Client: The target is a bacterial type II toxin-antitoxin system RelE/ParE family toxin: MEVRIFAQVEKVLRNESREIRQDLQDILEKLEIGLKLGMPHVKSLGSIFAGLCEIRIKDRNGQFRVIYFLKSDEAIYLIHAFRKKTQKLPSKEIQTILKRLKEISI

The starting minibinder is: MSDEEYDRKIERKFRSLLRRLRRLVREYKRTDPGSRRGRRLYKRVRVTYYALKSASKLFPNVRKSFEEAVRLMETI

Predicted starting complex, target first:
Amino acid sequence: MEVRIFAQVEKVLRNESREIRQDLQDILEKLEIGLKLGMPHVKSLGSIFAGLCEIRIKDRNGQFRVIYFLKSDEAIYLIHAFRKKTQKLPSKEIQTILKRLKEISI
Amino acid sequence: MSDEEYDRKIERKFRSLLRRLRRLVREYKRTDPGSRRGRRLYKRVRVTYYALKSASKLFPNVRKSFEEAVRLMETI
């Protein structure tokens, strides 16, 4: 399964530590071979939009999130990445996610 | 672990994946693509290529090396 990364996400990741990028790469390789991932590493966000998931990573600076959309069995889109400051997903992050989902042909 | 150690680690992993891709592409080209073995080889080729591609997006130090992977895929 191919992973496609939005340019905005590439920019965020370029500015993150090598530890974050290495941990993300390990998770992406599992997704690419078709492994089904769940908590504690991946949380479903299906209540927001079917096929939406959250990758959960941490380092010394705190919690980091990468949001992906699984388009059928065709591709995985990394659509948003951010540092998590609160326990709830802030509305501004949800707004960004929904905006970028519109850019994907469903 | 230092940034340099992480860079060396991903560079070693990338070289290993690239060697695997070369071998798999060579073996695939010797196999009937319509056969069961050909279909299995092609799946392994694709998965190996996707790992190289995602690594090249996350790690600038291996981006130039990814060009070989693209050329290998163009041969099939």
């Amino acid at each position: 399964m191919e992973v496609r990364i939005f340019a905005q996400v590439e920019k965020v990741l370029r500015n993150e530590s090598r530890e974050i990028r290495q941990d993300l790469q390990d998770i992406l390789e599992k997704l690419e071979i078709g492994l089904k991932l769940g908590m504690p590493h991946v949380k479903s966000l299906g209540s927001i939009f079917a096929g939406l998931c959250e990758i959960r990573i941490k380092d010394r600076n705190g919690q980091f999130r990468v949001i992906y959309f699984l388009k059928s069995d065709e591709a995985i889109y990394l659509i948003h990445a951010f540092r998590k400051k609160t326990q709830k997903l802030p509305s501004k992050e949800i707004q960004t996610i929904l905006k970028r989902l519109k850019e994907i042909s469903i | 672990m230092s940034d340099e150690e992480y860079d060396r680690k991903i560079e070693r992993k990338f070289r290993s994946l690239l060697r695997r891709l070369r071998r798999l592409v060579r073996e695939y080209k010797r196999t009937d693509p319509g056969s069961r073995r050909g279909r299995r080889l092609y799946k392994r080729v694709r998965v190996t290529y996707y790992a190289l591609k995602s690594a090249s997006k996350l790690f600038p130090n291996v981006r130039k090396s990814f060009e070989e992977a693209v050329r290998l895929m163009e041969t099939i």

Consultant: Every structure and outcome here is computed; none comes from a binding measurement.

Client: Binder loop residue F59 rests against target R21, Q22 and Q25. What does F59V do to binding?

Consultant: It greatly weakens predicted binding. No reliable bound arrangement emerges, perhaps because valine is too small to cover the surface under the ring.

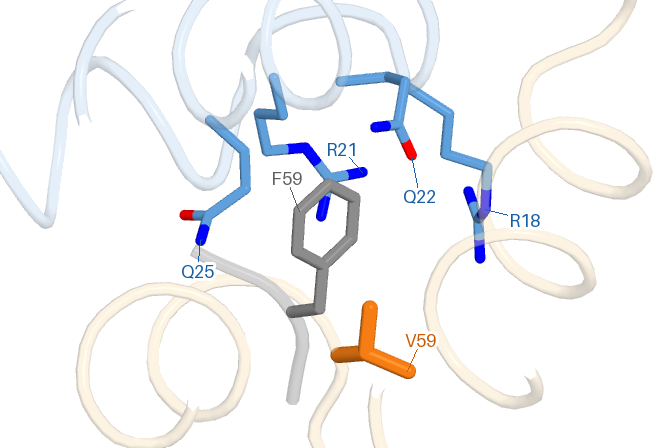
F59V near target R18, R21, Q22 and Q25, with the old side chain gray, the new one orange and target residues blue. Each close-up shows one of several predicted models, with close polar atoms joined by dashes; the discussion ignores those that don't recur across predictions.

Client: S54, in binder helix 2, hydrogen-bonds to target Q25 and E32. Does S54R weaken binding?

Consultant: Yes, the predicted loss is large. The binder has no dependable placement, suggesting that arginine is too long for this spot.

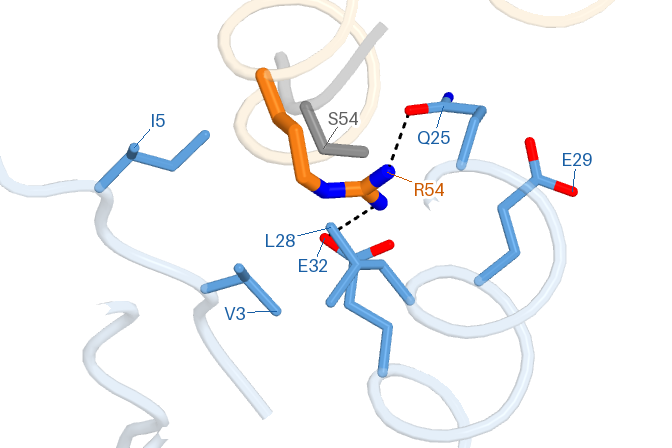
S54R near target Q25, L28, E29 and E32.

Client: Binder I10, in helix 1, grazes target Q22, while Y50, in helix 2, lies against target M1, E2 and E32. Does I10A with Y50F improve binding, or is it a liability?

Consultant: It's a predicted liability. A10 makes no stable contact, F50 keeps only target E2, and three binder positions, 51, 54 and 55, stop hydrogen-bonding to target Q25. Either change could be responsible.

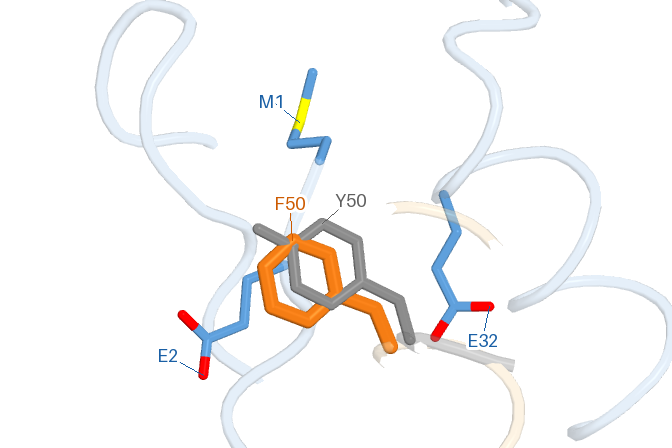
Y50F near target M1, E2 and E32.

Client: Binder K57, in helix 2, touches target I5 and forms a salt bridge with E10. Suppose K57R were present. Would this become a poorer binder?

Consultant: No, a better one in the prediction, so K57R enters the working design. Arginine keeps both contacts and adds a hydrogen bond to the backbone of target I5. Its broad, charged tip probably serves both partners at once.

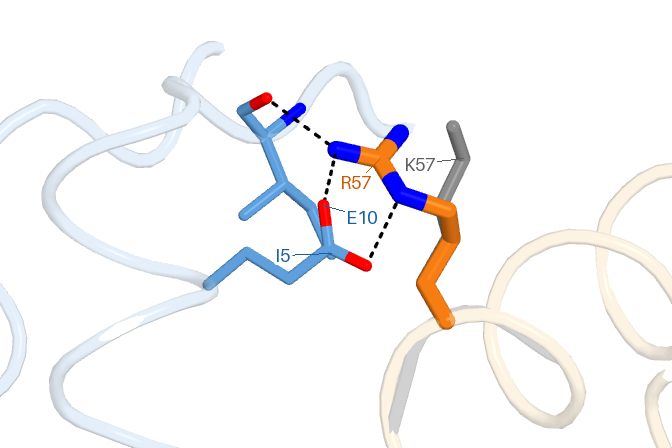
K57R near target I5 and E10.

Client: Binder S54 still bonds to target Q25 and E32. Tell me whether S54T affects binding.

Consultant: It seems to: predicted binding weakens. T54 keeps the bond to target E32 and touches L28, but binder positions 51, 54 and 55 lose their bonds to target Q25, and binder Y50 leaves E32. In this setting, the added methyl apparently costs more than it gains.

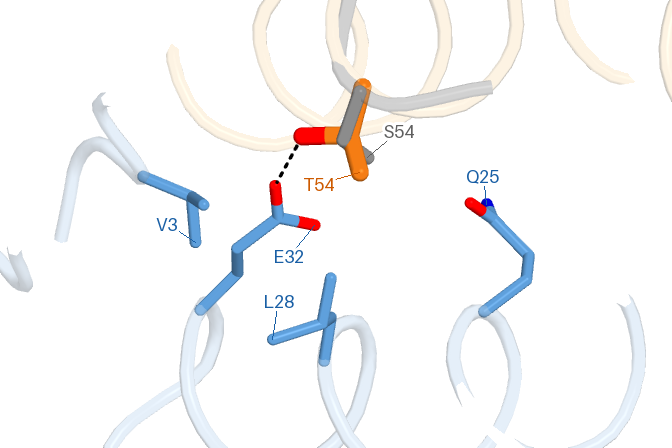
S54T near target Q25, L28 and E32.

Client: In binder helix 1, D3 forms a salt bridge with target R18, as K13 does with target D26 and E29. Is binding preserved, improved, or reduced following D3T with K13E?

Consultant: Sharply reduced in the prediction, with no credible complex. Removing one charge and reversing another probably sacrifices attraction and adds repulsion, though their shares can't be separated.

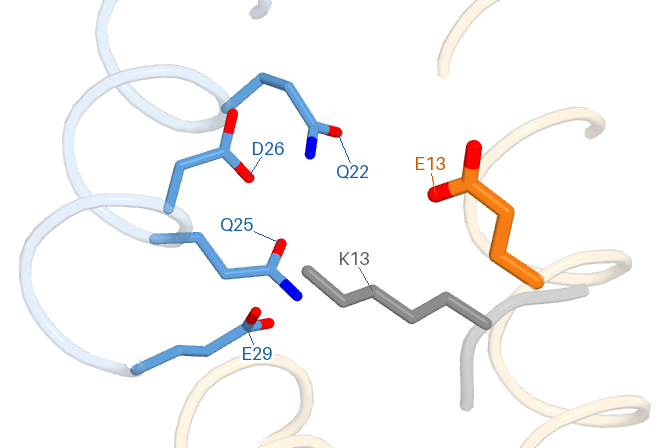
K13E near target D26 and E29.

Client: Binder D7, in helix 1, pairs with target R18, and V47, in helix 2, touches target I33. What does D7R with V47Y do to binding?

Consultant: It severely weakens modelled binding, leaving the binder's position uncertain. Arginine may repel target R18, tyrosine may crowd I33, or both.

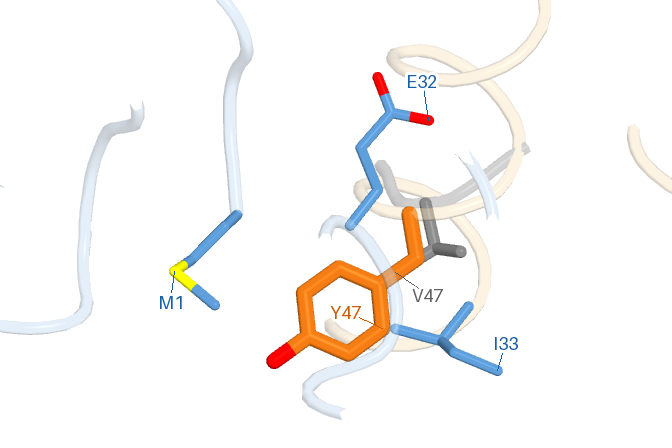
V47Y near target M1, E32 and I33.

Client: Binder R40, in helix 2, has no lasting target contact. Does R40E weaken binding?

Consultant: Yes, it's predicted to. E40 makes no lasting contact either, so the contacts don't explain the loss.

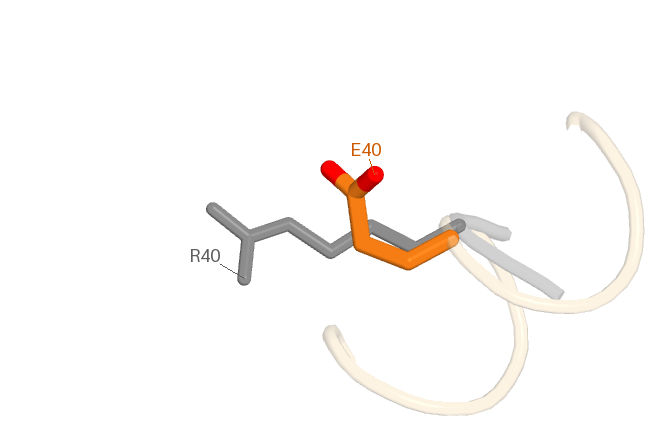
R40E, with no target residue close enough to draw.

Client: Back to binder F59, against target R21, Q22 and Q25. Does F59W improve binding, or is it a liability?

Consultant: Neither; it's predicted to be neutral, and F59 stays. Tryptophan reaches target R18 and hydrogen-bonds to Q25, but other contacts go, including binder K13's bridge to target D26. Gains and losses may cancel.

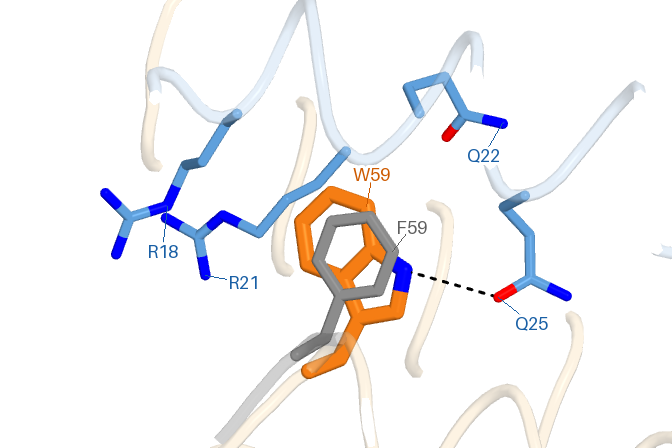
F59W near target R18, R21, Q22 and Q25.

Client: In binder helix 2, the backbones of A51 and A55 hydrogen-bond to target Q25, and A51 touches target E29. Suppose A51S and A55L were present. Would this become a poorer binder?

Consultant: Yes, a poorer one is expected. S51 bonds to target E32, L55 leans on target Q25, and the binder shifts, its Y6 leaving target R18 and E19. Leucine's bulk could cause that shift, but neither change is isolated.

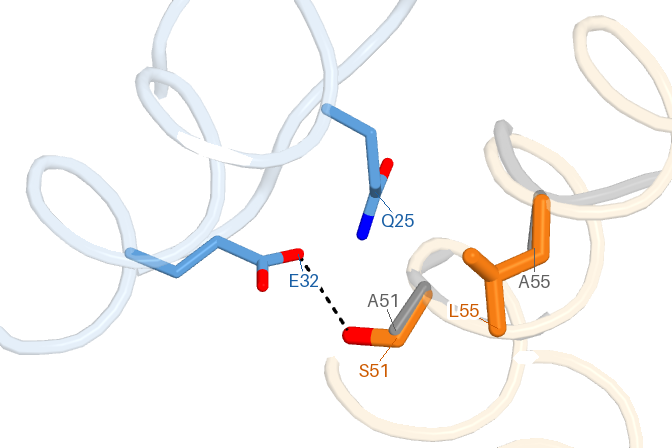
A51S and A55L near target Q25 and E32.

Client: In the same helix, binder R44 has no stable target contact, while A51 meets target Q25 and E29. Tell me whether R44Q with A51I affects binding.

Consultant: It seems to: predicted binding improves, and both join the working design. Q44 has no regular partner, while I51 lies against target E29 and E32. Binder positions 51, 54 and 55 give up their bonds to target Q25, and Y50 leaves target E32. Isoleucine may compensate by covering the glutamates' carbon stems, though R44Q could also contribute.

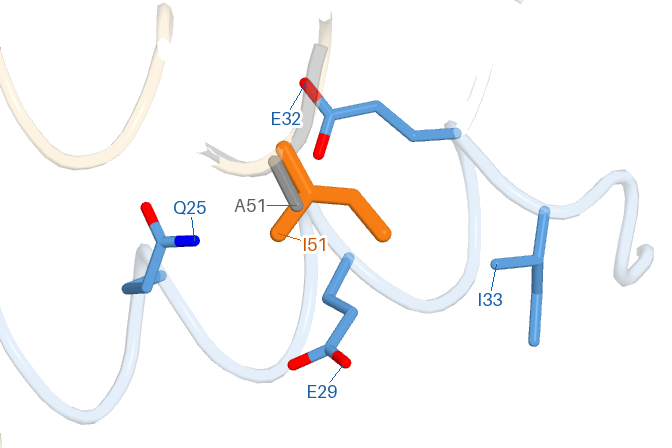
A51I near target Q25, E29, E32 and I33.

Client: Binder Y6, in helix 1, covers target R18, E19 and Q22, and I51 now touches target E29 and E32. Is binding preserved, improved, or reduced following Y6D with I51F?

Consultant: Greatly reduced in the prediction, with no trustworthy placement. Aspartate removes a ring and puts negative charge near target E19, while phenylalanine may be too bulky. Either could do the damage.

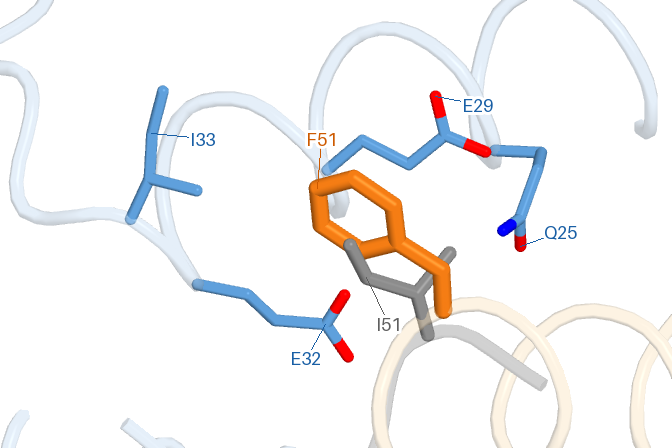
I51F near target Q25, E29, E32 and I33.

Client: Binder L58, in helix 2, nestles against target L24 and Q25, and its backbone bonds to target R21. What does L58F do to binding?

Consultant: It sharply weakens predicted binding. The ring keeps the backbone bond and touches target I5, L13, L24 and L28, but binder Y50 loses target M1, and binder R63 loses a bridge to target E10. The ring may be too large to sit there without disturbing the rest.

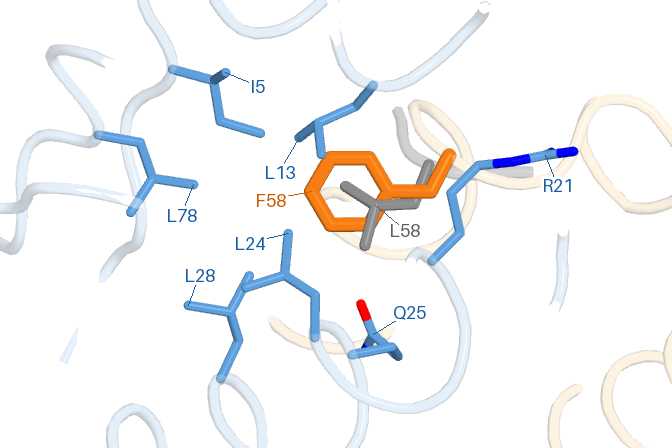
L58F near target I5, L13, L24 and L28.

Client: Binder I51 still meets target E29 and E32, and L58 meets target R21, L24 and Q25. Does I51K with L58A weaken binding?

Consultant: Yes, drastically in the prediction, and no convincing complex forms. Alanine probably leaves the hydrophobic patch underfilled, and lysine may fit poorly despite the nearby acids; the trial can't distinguish these.

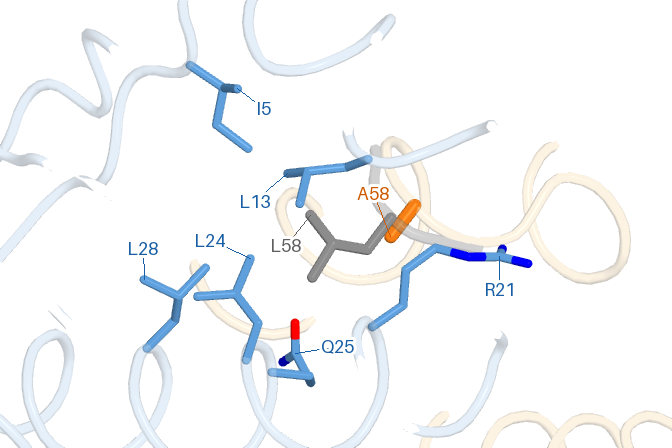
L58A near target L13, R21, L24 and Q25.

Client: Binder V47 sits against target I33. Does V47R improve binding, or is it a liability?

Consultant: It's a liability for predicted binding. Arginine still touches I33, but a charged, flexible chain probably suits that nonpolar partner less well.

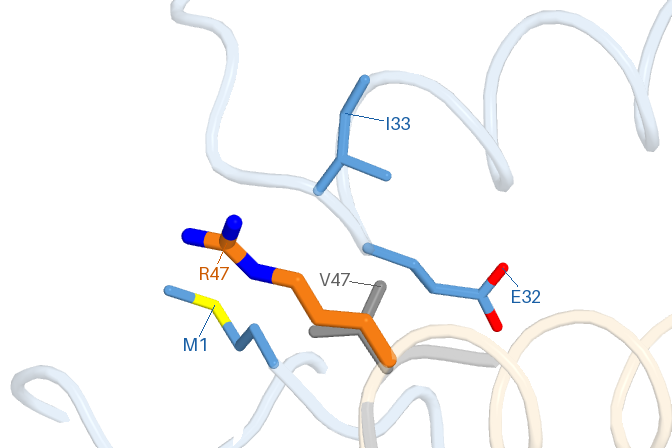
V47R near target M1, E32 and I33.

Client: Binder D3 pairs with target R18, and R57 holds target I5 and E10. Suppose D3W and R57H were present. Would this become a poorer binder?

Consultant: Yes, a poorer one, as modelled. W3 touches target R18, while H57 touches target I5 and hydrogen-bonds to E10. Both positions lose their salt bridges, and the I5 backbone bond disappears; any of these losses could matter.

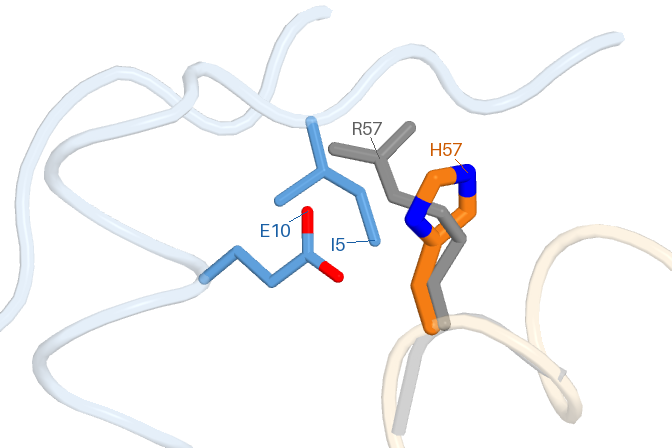
R57H near target I5 and E10.

Client: Binder F59 still covers target R21, Q22 and Q25. Tell me whether F59Y affects binding.

Consultant: It seems to: predicted binding weakens greatly. Tyrosine hydrogen-bonds to the backbone of target R21 and Q22, while binder L58 loses target L24. Since the larger tryptophan is tolerated in an earlier design, the likelier problem is accommodating the hydroxyl.

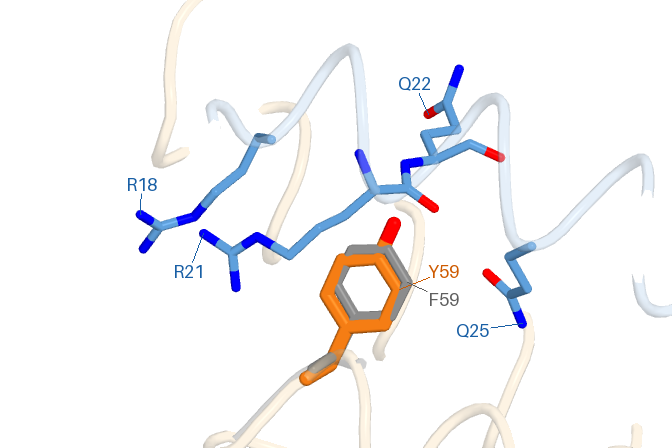
F59Y near target R21, Q22 and Q25.

Client: Binder S54 now hydrogen-bonds only to target E32. Is binding preserved, improved, or reduced following S54T in this working design?

Consultant: Improved, by prediction, so S54T is kept. Threonine again holds target E32 and touches L28. The contacts it disrupts in its earlier trial are already absent after R44Q and A51I, so the methyl plausibly adds packing without that cost.

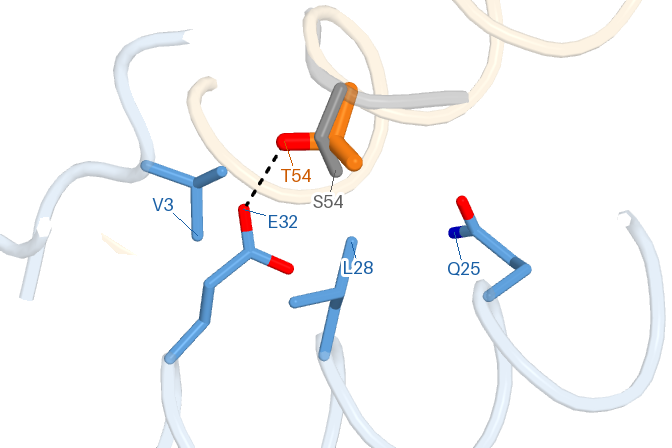
S54T near target V3, Q25, L28 and E32.

Client: Which design is best overall?

Consultant: The one carrying R44Q, A51I, S54T and K57R, predicted to bind far better than the start, with a confidently modelled interface: MSDEEYDRKIERKFRSLLRRLRRLVREYKRTDPGSRRGRRLYKQVRVTYYILKTASRLFPNVRKSFEEAVRLMETI

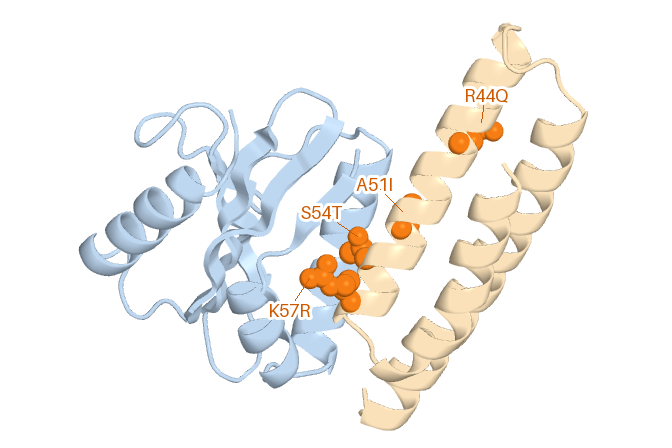
The final complex, with the target pale blue, the binder pale orange and side chains that differ from the start as orange spheres.

Client: What does this target want from a binder?

Consultant: The predictions favor matched charges around closely fitted packing. In binder helix 1, that means acids at 3 and 7 facing target R18, tyrosine at 6, and lysine at 13 facing target D26 and E29, although the evidence comes from paired changes.

In helix 2, they favor valine at 47 against target I33, leucine at 58 against target L13 and L24, and arginine at 57 for target I5 and E10. Binder Y50 and K53 hold target E2. Isoleucine at 51 is favored together with glutamine at 44, and threonine at 54 helps only once that pair is present. Loop position 59 suits phenylalanine or tryptophan.

They disfavor reversing the binder's paired charges, arginine at 47 or 54, glutamate at 40, phenylalanine at 58, and valine or tyrosine at 59. A new contact appears worthwhile only when it outweighs what it displaces.